# Designing a Helical Binder for a Greasy Strand Face Ringed with Positive Charge

The target is a DUF2116 family Zn-ribbon domain-containing protein from Niabella, and the binder is a 77-residue minibinder. The sequences below set the numbering for everything that follows.

Target: MYAENQLNMPTPPSSPKKCLFCHKPVKGRSDKKFCDDYCRNNYNNAQKGNATNLIRNVNNALRKNRQLLSGHLKEGDKNIKIQRSKLQSAGFQFKYSTNQYRTKDGRTYFFCYDFGYLLLENEWVLVVRK

Starting design: MSEELKKKIKELFKDAKEVIKELKKRGSEQADKDIEDIEELIREVEEEVKKGNEEKAKEKLFELKLDLTMAEIRLQQ

A model of the two together, with the target as the first chain:
């Protein structure tokens, strides 16, 4: 994919510049990057598609994290302890959270929206609701 | 200030009083510190309510909830 169209690769000034999407020669002003609106739109859509996938993947991970935490904390319970390995095996991703709270005693809770967790000793995880 | 927040404050302060009672029975150095932290947060919630700062009151109330949770965990040990 990158074999012929690397950004900043030299293009001889005497040769036609090439469309960033279809790679055919482009005539016109020196700053023209696309053959037409079709090529420009498709190039931009491909770039937006990559960013959209990244955003969607993070949002899905946060949503799954929240669902896993909420599934363990039954209505009526204030909190519950579960093993870290149980969350990990279910697909919980500790690197994704929406915010943190540090208590006066120096402990840090990590939240996935309205559900959160605190890492305890011996691989216990304390699950709480906001 | 909203009636929902007033209700949450009343309920959590009731819980705090019960937790403080149990901490006093324990009598440890950690329990004494937990009591001090809980009582300070209660005062901070009351102060923000008096100022009319509803969002800050909610933040302090949530911090109180977390401190109560940890105190309850320690009491089970």
């Amino acid at each position: 994919m990158y074999a012929e169209n690397q950004l900043n690769m030299p293009t001889p000034p005497s040769s036609p510049k090439k469309c960033l999407f279809c790679h055919k020669p482009v005539k016109g002003r020196s700053d023209k990057k696309f053959c037409d609106d079709y090529c420009r739109n498709n190039y931009n859509n491909a770039q937006k598609g990559n960013a959209t996938n990244l955003i969607r993947n993070v949002n899905n991970a946060l949503r799954k994290n929240r669902q896993l935490l909420s599934g363990h904390l039954k209505e009526g319970d204030k909190n519950i302890k579960i093993q870290r390995s149980k969350l990990q095996s279910a697909g919980f991703q500790f690197k994704y959270s929406t915010n943190q709270y540090r208590t006066k005693d120096g402990r840090t809770y990590f939240f996935c929206y309205d559900f959160g967790y605190l890492l305890l000793e011996n691989e216990w995880v304390l699950v709480v609701r906001k | 200030m909203s009636e929902e927040l007033k209700k949450k404050i009343k309920e959590l302060f009731k819980d705090a009083k019960e937790v403080i009672k149990e901490l006093k029975k324990r009598g440890s150095e950690q329990a004494d510190k937990d009591i001090e932290d809980i009582e300070e947060l209660i005062r901070e919630v009351e102060e923000e309510v008096k100022k009319g700062n509803e969002e800050k009151a909610k933040e302090k109330l949530f911090e109180l909830k977390l401190d109560l949770t940890m105190a309850e965990i320690r009491l089970q040990q």

The site poses a mixed chemical problem. Its strands offer a greasy, partly aromatic surface built from Tyr101, Tyr109, Phe111, Leu118, Leu120, Leu126 and Val128. Around that surface sit many positive charges: Lys78, Lys81, Lys104, Arg107, Arg129 and Lys130. Asp105 is the one acidic residue among them. A good binder has to bury oil against the strands while answering the basic rim.

The starting design splits the work between two helices. On helix 2, Asp37, Glu40, Leu41 and Glu44 gather around the target's Lys104, with Glu40 and Glu44 forming salt bridges to it. On helix 3, Phe62, Leu66, Met70 and Ile73 cover the greasy strands, while Glu72 pairs with the target's Lys78 and Arg74 with its Asp105.

Every structure and every binding outcome here is computed; nothing has been measured. Each mutant is compared with the working design, meaning the best one so far.

1. The complex formed by the target and the binder bearing p.Lys65Phe is likely tighter than with the starting design. Position 65 is on helix 3. Its lysine side chain hydrogen-bonds to the backbone of the target's Arg129; the phenylalanine gives that up and only grazes Lys78 and Arg129. The new contacts are too thin to explain the gain, though removing a positive charge from a basic neighborhood may help. Phe65 joins the working design.

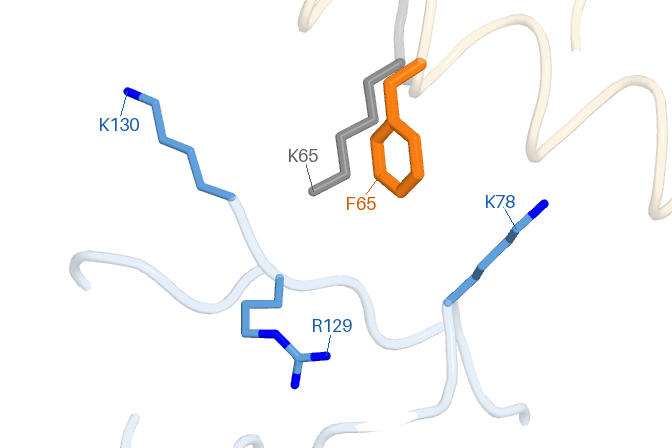
Close-up of p.Lys65Phe, with the old side chain in gray, the new one in orange, and the target's Lys78, Arg129 and Lys130 in blue. Only one of the repeated predictions is pictured each time, with dashes for its possible hydrogen bonds; the text goes by what most predictions agree on, which may be fewer bonds.

2. Binding by the p.Glu40Arg variant is predicted to trail that of the working design by a wide margin. Glu40, on helix 2, lies against the target's Lys104 and forms a salt bridge with it. With arginine there, the model no longer settles on a trustworthy arrangement, so the new side chain's contacts can't be read. The likely problem is charge: arginine would set positive against positive. Glu40 stays.

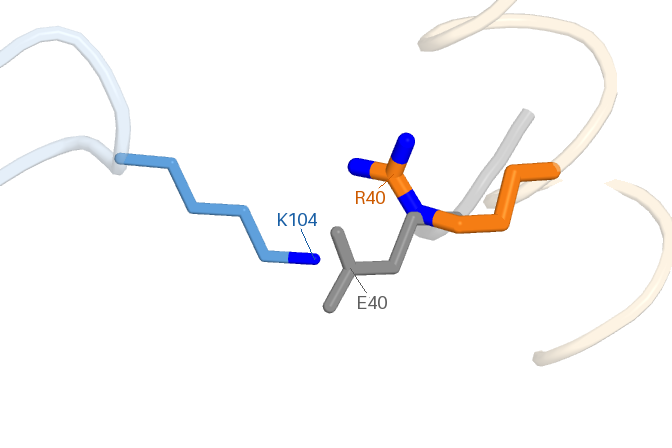
Close-up of p.Glu40Arg beside the target's Lys104.

3. It would seem that p.Glu72Tyr leaves affinity for the target lower. Glu72 sits on helix 3 near the target's Lys78, which it touches only lightly in the current model. Tyrosine finds no lasting partner on the target, and Leu66 of the binder loses its contact with Thr103. A bulky, uncharged ring may simply be a poorer neighbor for a lysine than an acid is. The substitution is dropped.

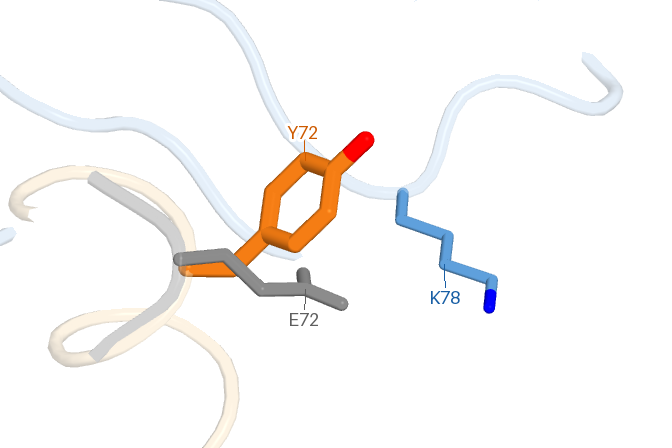
Close-up of p.Glu72Tyr near the target's Lys78.

4. p.Phe65Trp on the binder: predicted binding is down vs. the working design. The tryptophan does reach a greasy residue, lying against the target's Val128 where phenylalanine only brushed Lys78 and Arg129. Meanwhile the binder's Asp15 loses its salt bridge with Lys78. The larger ring may be more than this spot can take without disturbing its surroundings. Phe65 is kept.

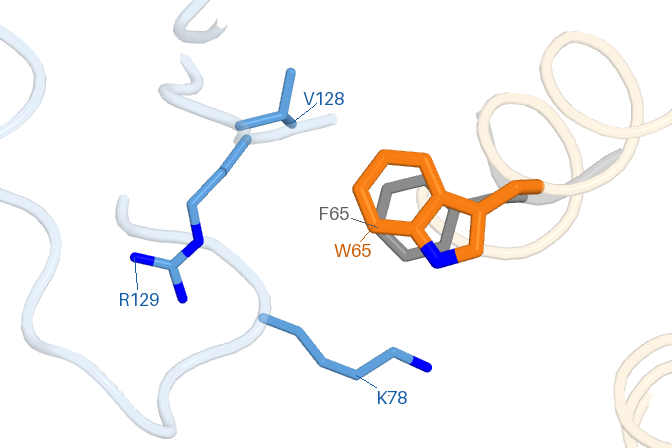
Close-up of p.Phe65Trp, with the target's Lys78, Val128 and Arg129.

5. With p.Asp37Glu in place, the binder appears to underperform the working design. Asp37, on helix 2, rests against the target's Lys104. Glutamate keeps the negative charge but holds no steady contact, and neighboring Leu41 also comes away from Lys104. Since the charge is unchanged, the longer side chain is the likelier culprit. The working design keeps Asp37.

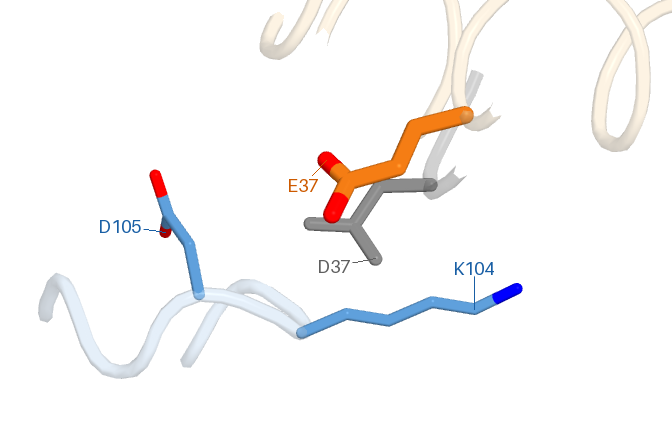
Close-up of p.Asp37Glu, with the target's Lys104 and Asp105.

6. The complex formed by the target and the binder bearing p.Phe62Met is likely no different from that of the working design. Phe62, on helix 3, covers the target's Tyr101, Phe111 and Lys130, and methionine covers the same three. Leu66 gains Phe111, while Asp15 loses its salt bridge with Lys78 and Met70 its contact with Leu120. Both side chains are large and greasy, which may be what counts here. Without a gain, the change isn't carried forward.

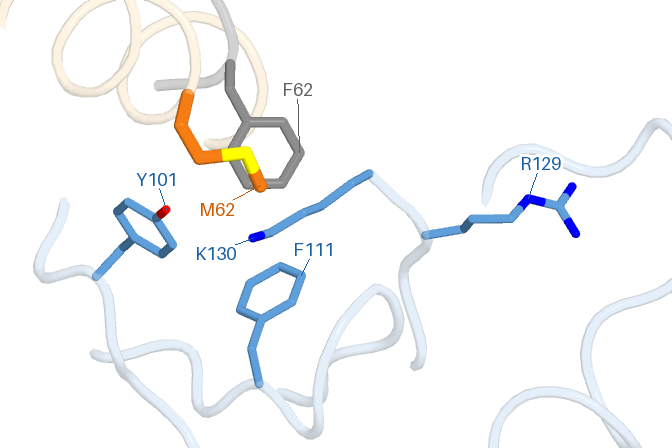
Close-up of p.Phe62Met, with the target's Tyr101, Phe111, Arg129 and Lys130.

7. Binding by the p.Phe65Leu variant is predicted to trail that of the working design. Leucine settles against the target's Lys78, more firmly than phenylalanine did. Over on helix 2, however, Asp37, Glu40 and Leu41 all lose their hold on Lys104, including the Glu40 salt bridge. The smaller, non-aromatic side chain may support the binder's placement less well. Phe65 remains.

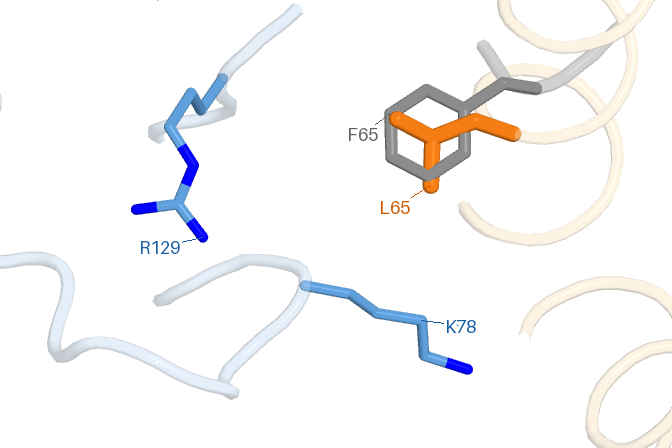
Close-up of p.Phe65Leu, with the target's Lys78 and Arg129.

8. It would seem that p.Leu66Tyr leaves affinity for the target far lower. Leu66 sits mid-interface on helix 3, against the target's Tyr101, Thr103 and Tyr109. The tyrosine version yields no arrangement the model trusts, so its contacts are unknown. A plausible reason is size: a big ring with a polar hydroxyl is hard to fit where a leucine was buried. Leu66 stays.

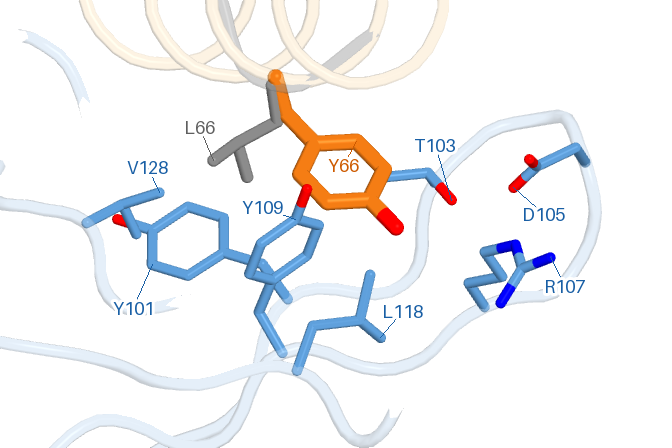
Close-up of p.Leu66Tyr, the variant laid onto the earlier design's pose, with the target's Tyr101, Thr103, Asp105, Arg107, Tyr109, Leu118 and Val128.

9. p.Asp67Glu on the binder: predicted binding is up vs. the working design. Position 67 is on helix 3, where aspartate lies uncomfortably near the target's Asp105, acid facing acid. Glutamate has the same charge and the same awkward neighbor. The listed contacts therefore don't explain the improvement; the only plain difference is a longer side chain. Glu67 enters the working design.

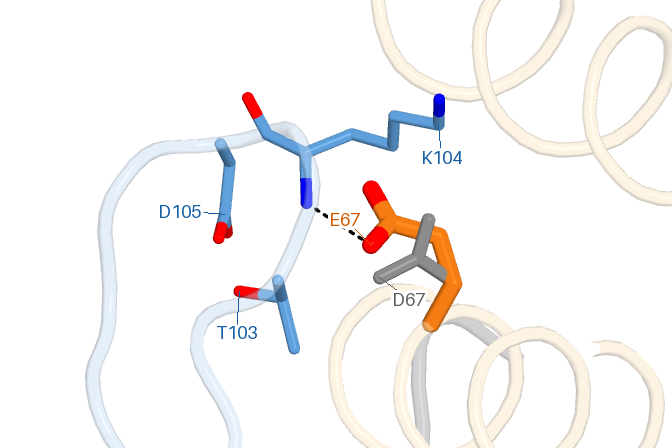
Close-up of p.Asp67Glu, with the target's Thr103, Lys104 and Asp105.

10. With p.Glu67Ala in place, the binder appears to match the working design. Alanine removes the acid that sat near the target's Asp105, and touches nothing steadily itself. Relief from that repulsion may offset whatever the longer side chain offered. The result also suggests that a negative charge at 67 isn't essential. Glu67 is retained, as alanine brings no gain.

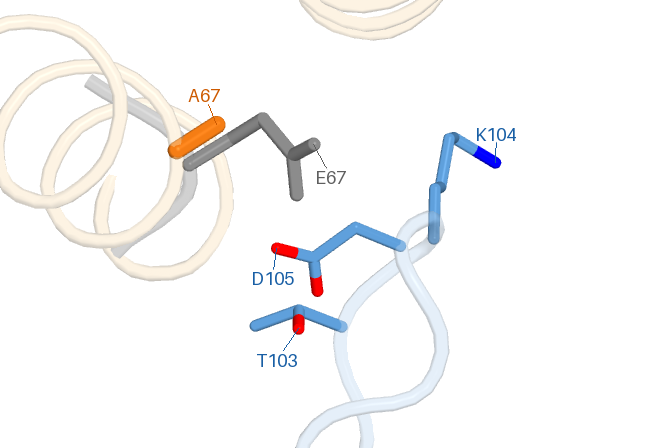
Close-up of p.Glu67Ala, with the target's Thr103, Lys104 and Asp105.

11. The complex formed by the target and the binder bearing p.Asp37Glu, now retried with Phe65 and Glu67 both present, is likely looser than with the working design. This time glutamate stays against the target's Lys104 and even forms a salt bridge with it, which aspartate did not. On helix 3, Met70 loses Leu120. An added salt bridge evidently doesn't guarantee a better prediction, and the extra length again looks unhelpful. Asp37 stays.

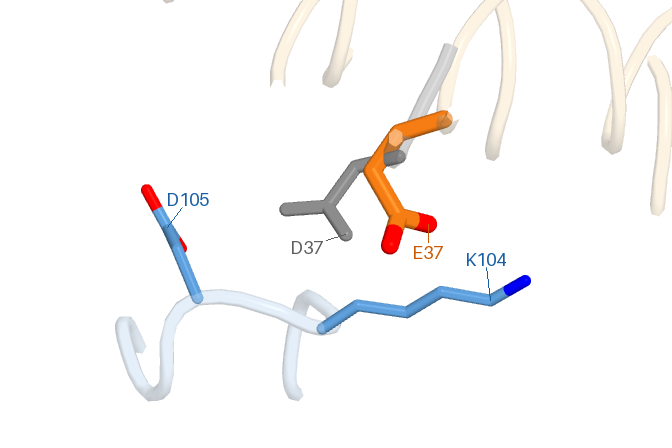
Close-up of p.Asp37Glu in the updated design, with the target's Lys104 and Asp105.

12. Binding by the p.Glu40Lys variant is predicted to trail that of the working design. The salt bridge between Glu40 and the target's Lys104 is replaced by two lysines facing each other, and Glu44 loses its own salt bridge to the same residue. Like charges repel, so this spot likely disfavors a basic side chain. Glu40 is kept.

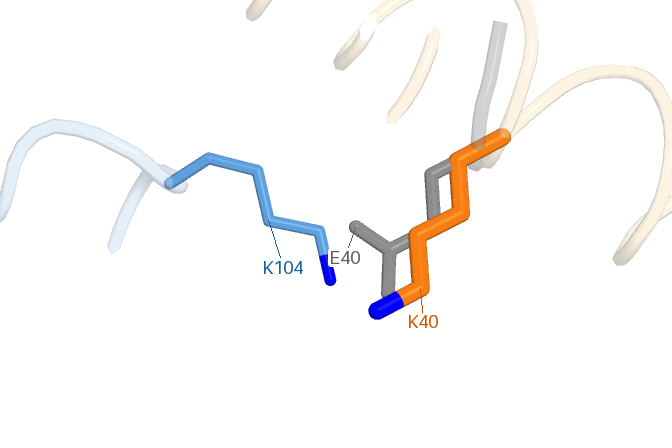
Close-up of p.Glu40Lys beside the target's Lys104.

13. It would seem that p.Met70Leu leaves affinity for the target higher. Met70, on helix 3, touches the target's Arg107 and Leu120; leucine shifts to Leu118 instead. Nearby, Leu66 gains contact with Phe111, and its backbone hydrogen-bonds to Tyr109. A more compact greasy side chain may let the helix sit better on the strands. Leu70 becomes part of the working design.

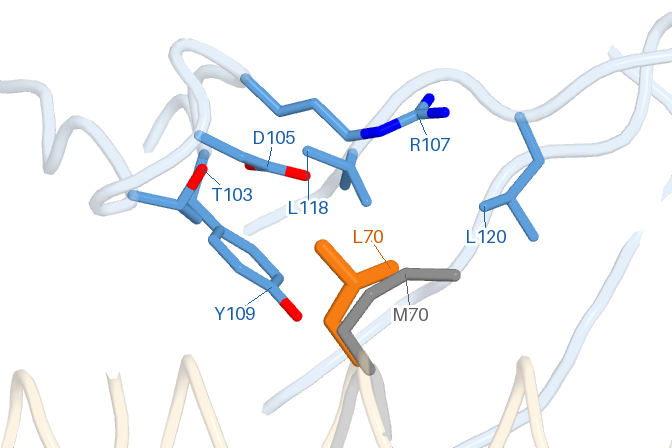
Close-up of p.Met70Leu, with the target's Thr103, Asp105, Arg107, Tyr109, Leu118 and Leu120.

14. p.Asp37Asn on the binder: predicted binding is flat vs. the working design. Asparagine is nearly the same size as aspartate but uncharged, and it keeps the contact with the target's Lys104. Elsewhere, the binder's Asp34 now falls close to Asp105, an acid near an acid. At position 37, size may matter more than charge. The working design is unchanged.

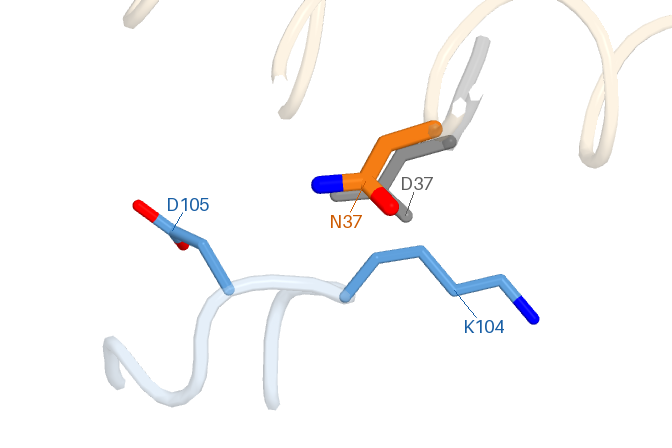
Close-up of p.Asp37Asn, with the target's Lys104 and Asp105.

15. With p.Glu72Gln in place, the binder appears to match the working design. Glu72 now forms a salt bridge with the target's Lys78, and glutamine, similar in size but neutral, loses it without finding a steady replacement. That pairing probably contributes little, perhaps because it sits at the polar rim. Glu72 is retained.

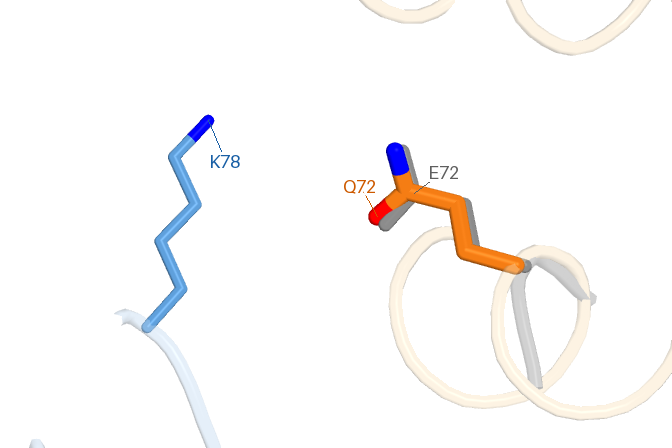
Close-up of p.Glu72Gln near the target's Lys78.

16. The complex formed by the target and the binder bearing p.Phe65Asp is likely much looser than with the working design. Aspartate forms a salt bridge with the target's Arg107, yet the binder as a whole takes up a different pose, so the two interfaces can't be compared contact by contact. Swapping a large aromatic for a small charged group probably costs the original placement its support. Phe65 stays.

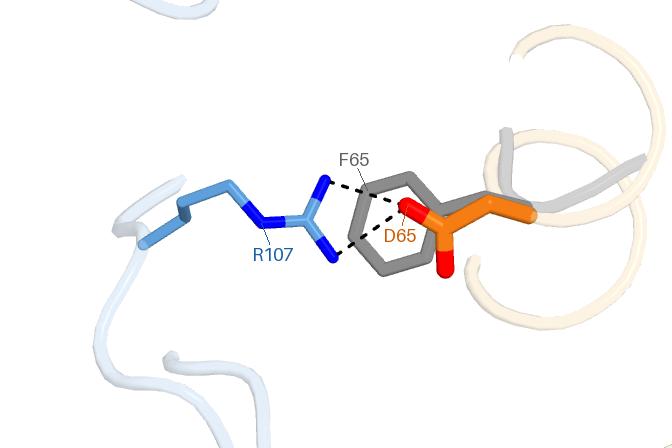
Close-up of p.Phe65Asp, the old binder laid onto the new pose, with the target's Arg107.

17. Binding by the p.Leu41Val variant is predicted to surpass that of the working design. On helix 2, valine rests against the target's Lys104 just as leucine did. Across on helix 3, Glu67 moves away from Asp105 and settles against Thr103. The smaller side chain may allow a slightly better fit, but the direct contact alone doesn't explain the gain. Val41 is carried forward.

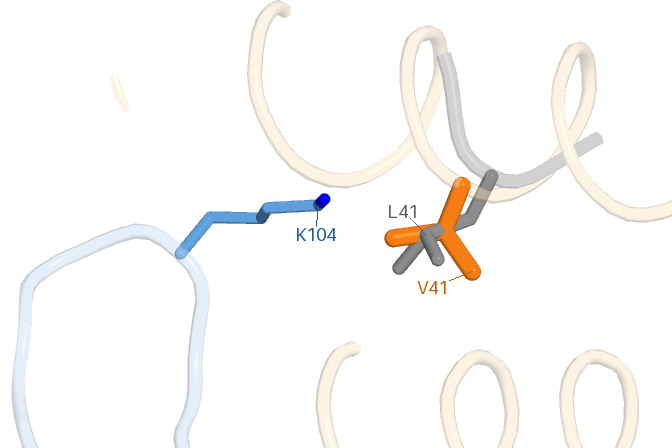
Close-up of p.Leu41Val beside the target's Lys104.

This last mutant is the overall best. It carries p.Leu41Val + p.Lys65Phe + p.Asp67Glu + p.Met70Leu, and its predicted binding is far better than the starting design's, with an interface the model places confidently.

Final design: MSEELKKKIKELFKDAKEVIKELKKRGSEQADKDIEDIEEVIREVEEEVKKGNEEKAKEKLFELFLELTLAEIRLQQ

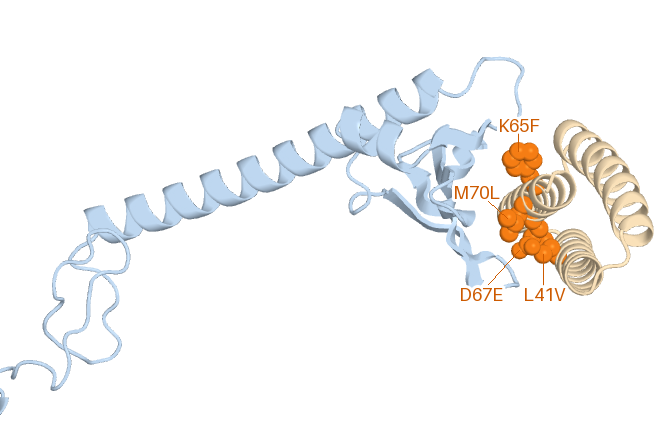
The whole final complex, target in pale blue and binder in pale orange, with the side chains that differ from the start as orange spheres.

What does this target want from a binder? The predictions favor a greasy stripe along helix 3. Position 62 accepts phenylalanine or methionine over the target's Tyr101, Phe111 and Lys130. Position 66 wants leucine, and tyrosine there is strongly disfavored. Position 70 does better with leucine than methionine. At 65, phenylalanine beats lysine, tryptophan, leucine and aspartate, although its own contacts are too slight to say why.

Helix 2 should answer the target's Lys104. Position 40 calls for glutamate, and both basic replacements do worse. Position 37 suits a short polar side chain, aspartate or asparagine, while glutamate falls short twice. Valine edges past leucine at 41. Glu44 also pairs with Lys104, but it was never varied.

Some positions are more forgiving. At 67, glutamate improves on aspartate, yet alanine does as well as glutamate. At 72, glutamate and glutamine are equivalent, while tyrosine is worse. Thr69, Ile73 and Arg74 touch the target in the final model, but went untested.

The main things to avoid are positive charge facing Lys104, oversized rings at 65 and 66, and faith in salt bridges for their own sake: new ones appeared in mutants predicted to bind worse, and one was lost at no predicted cost.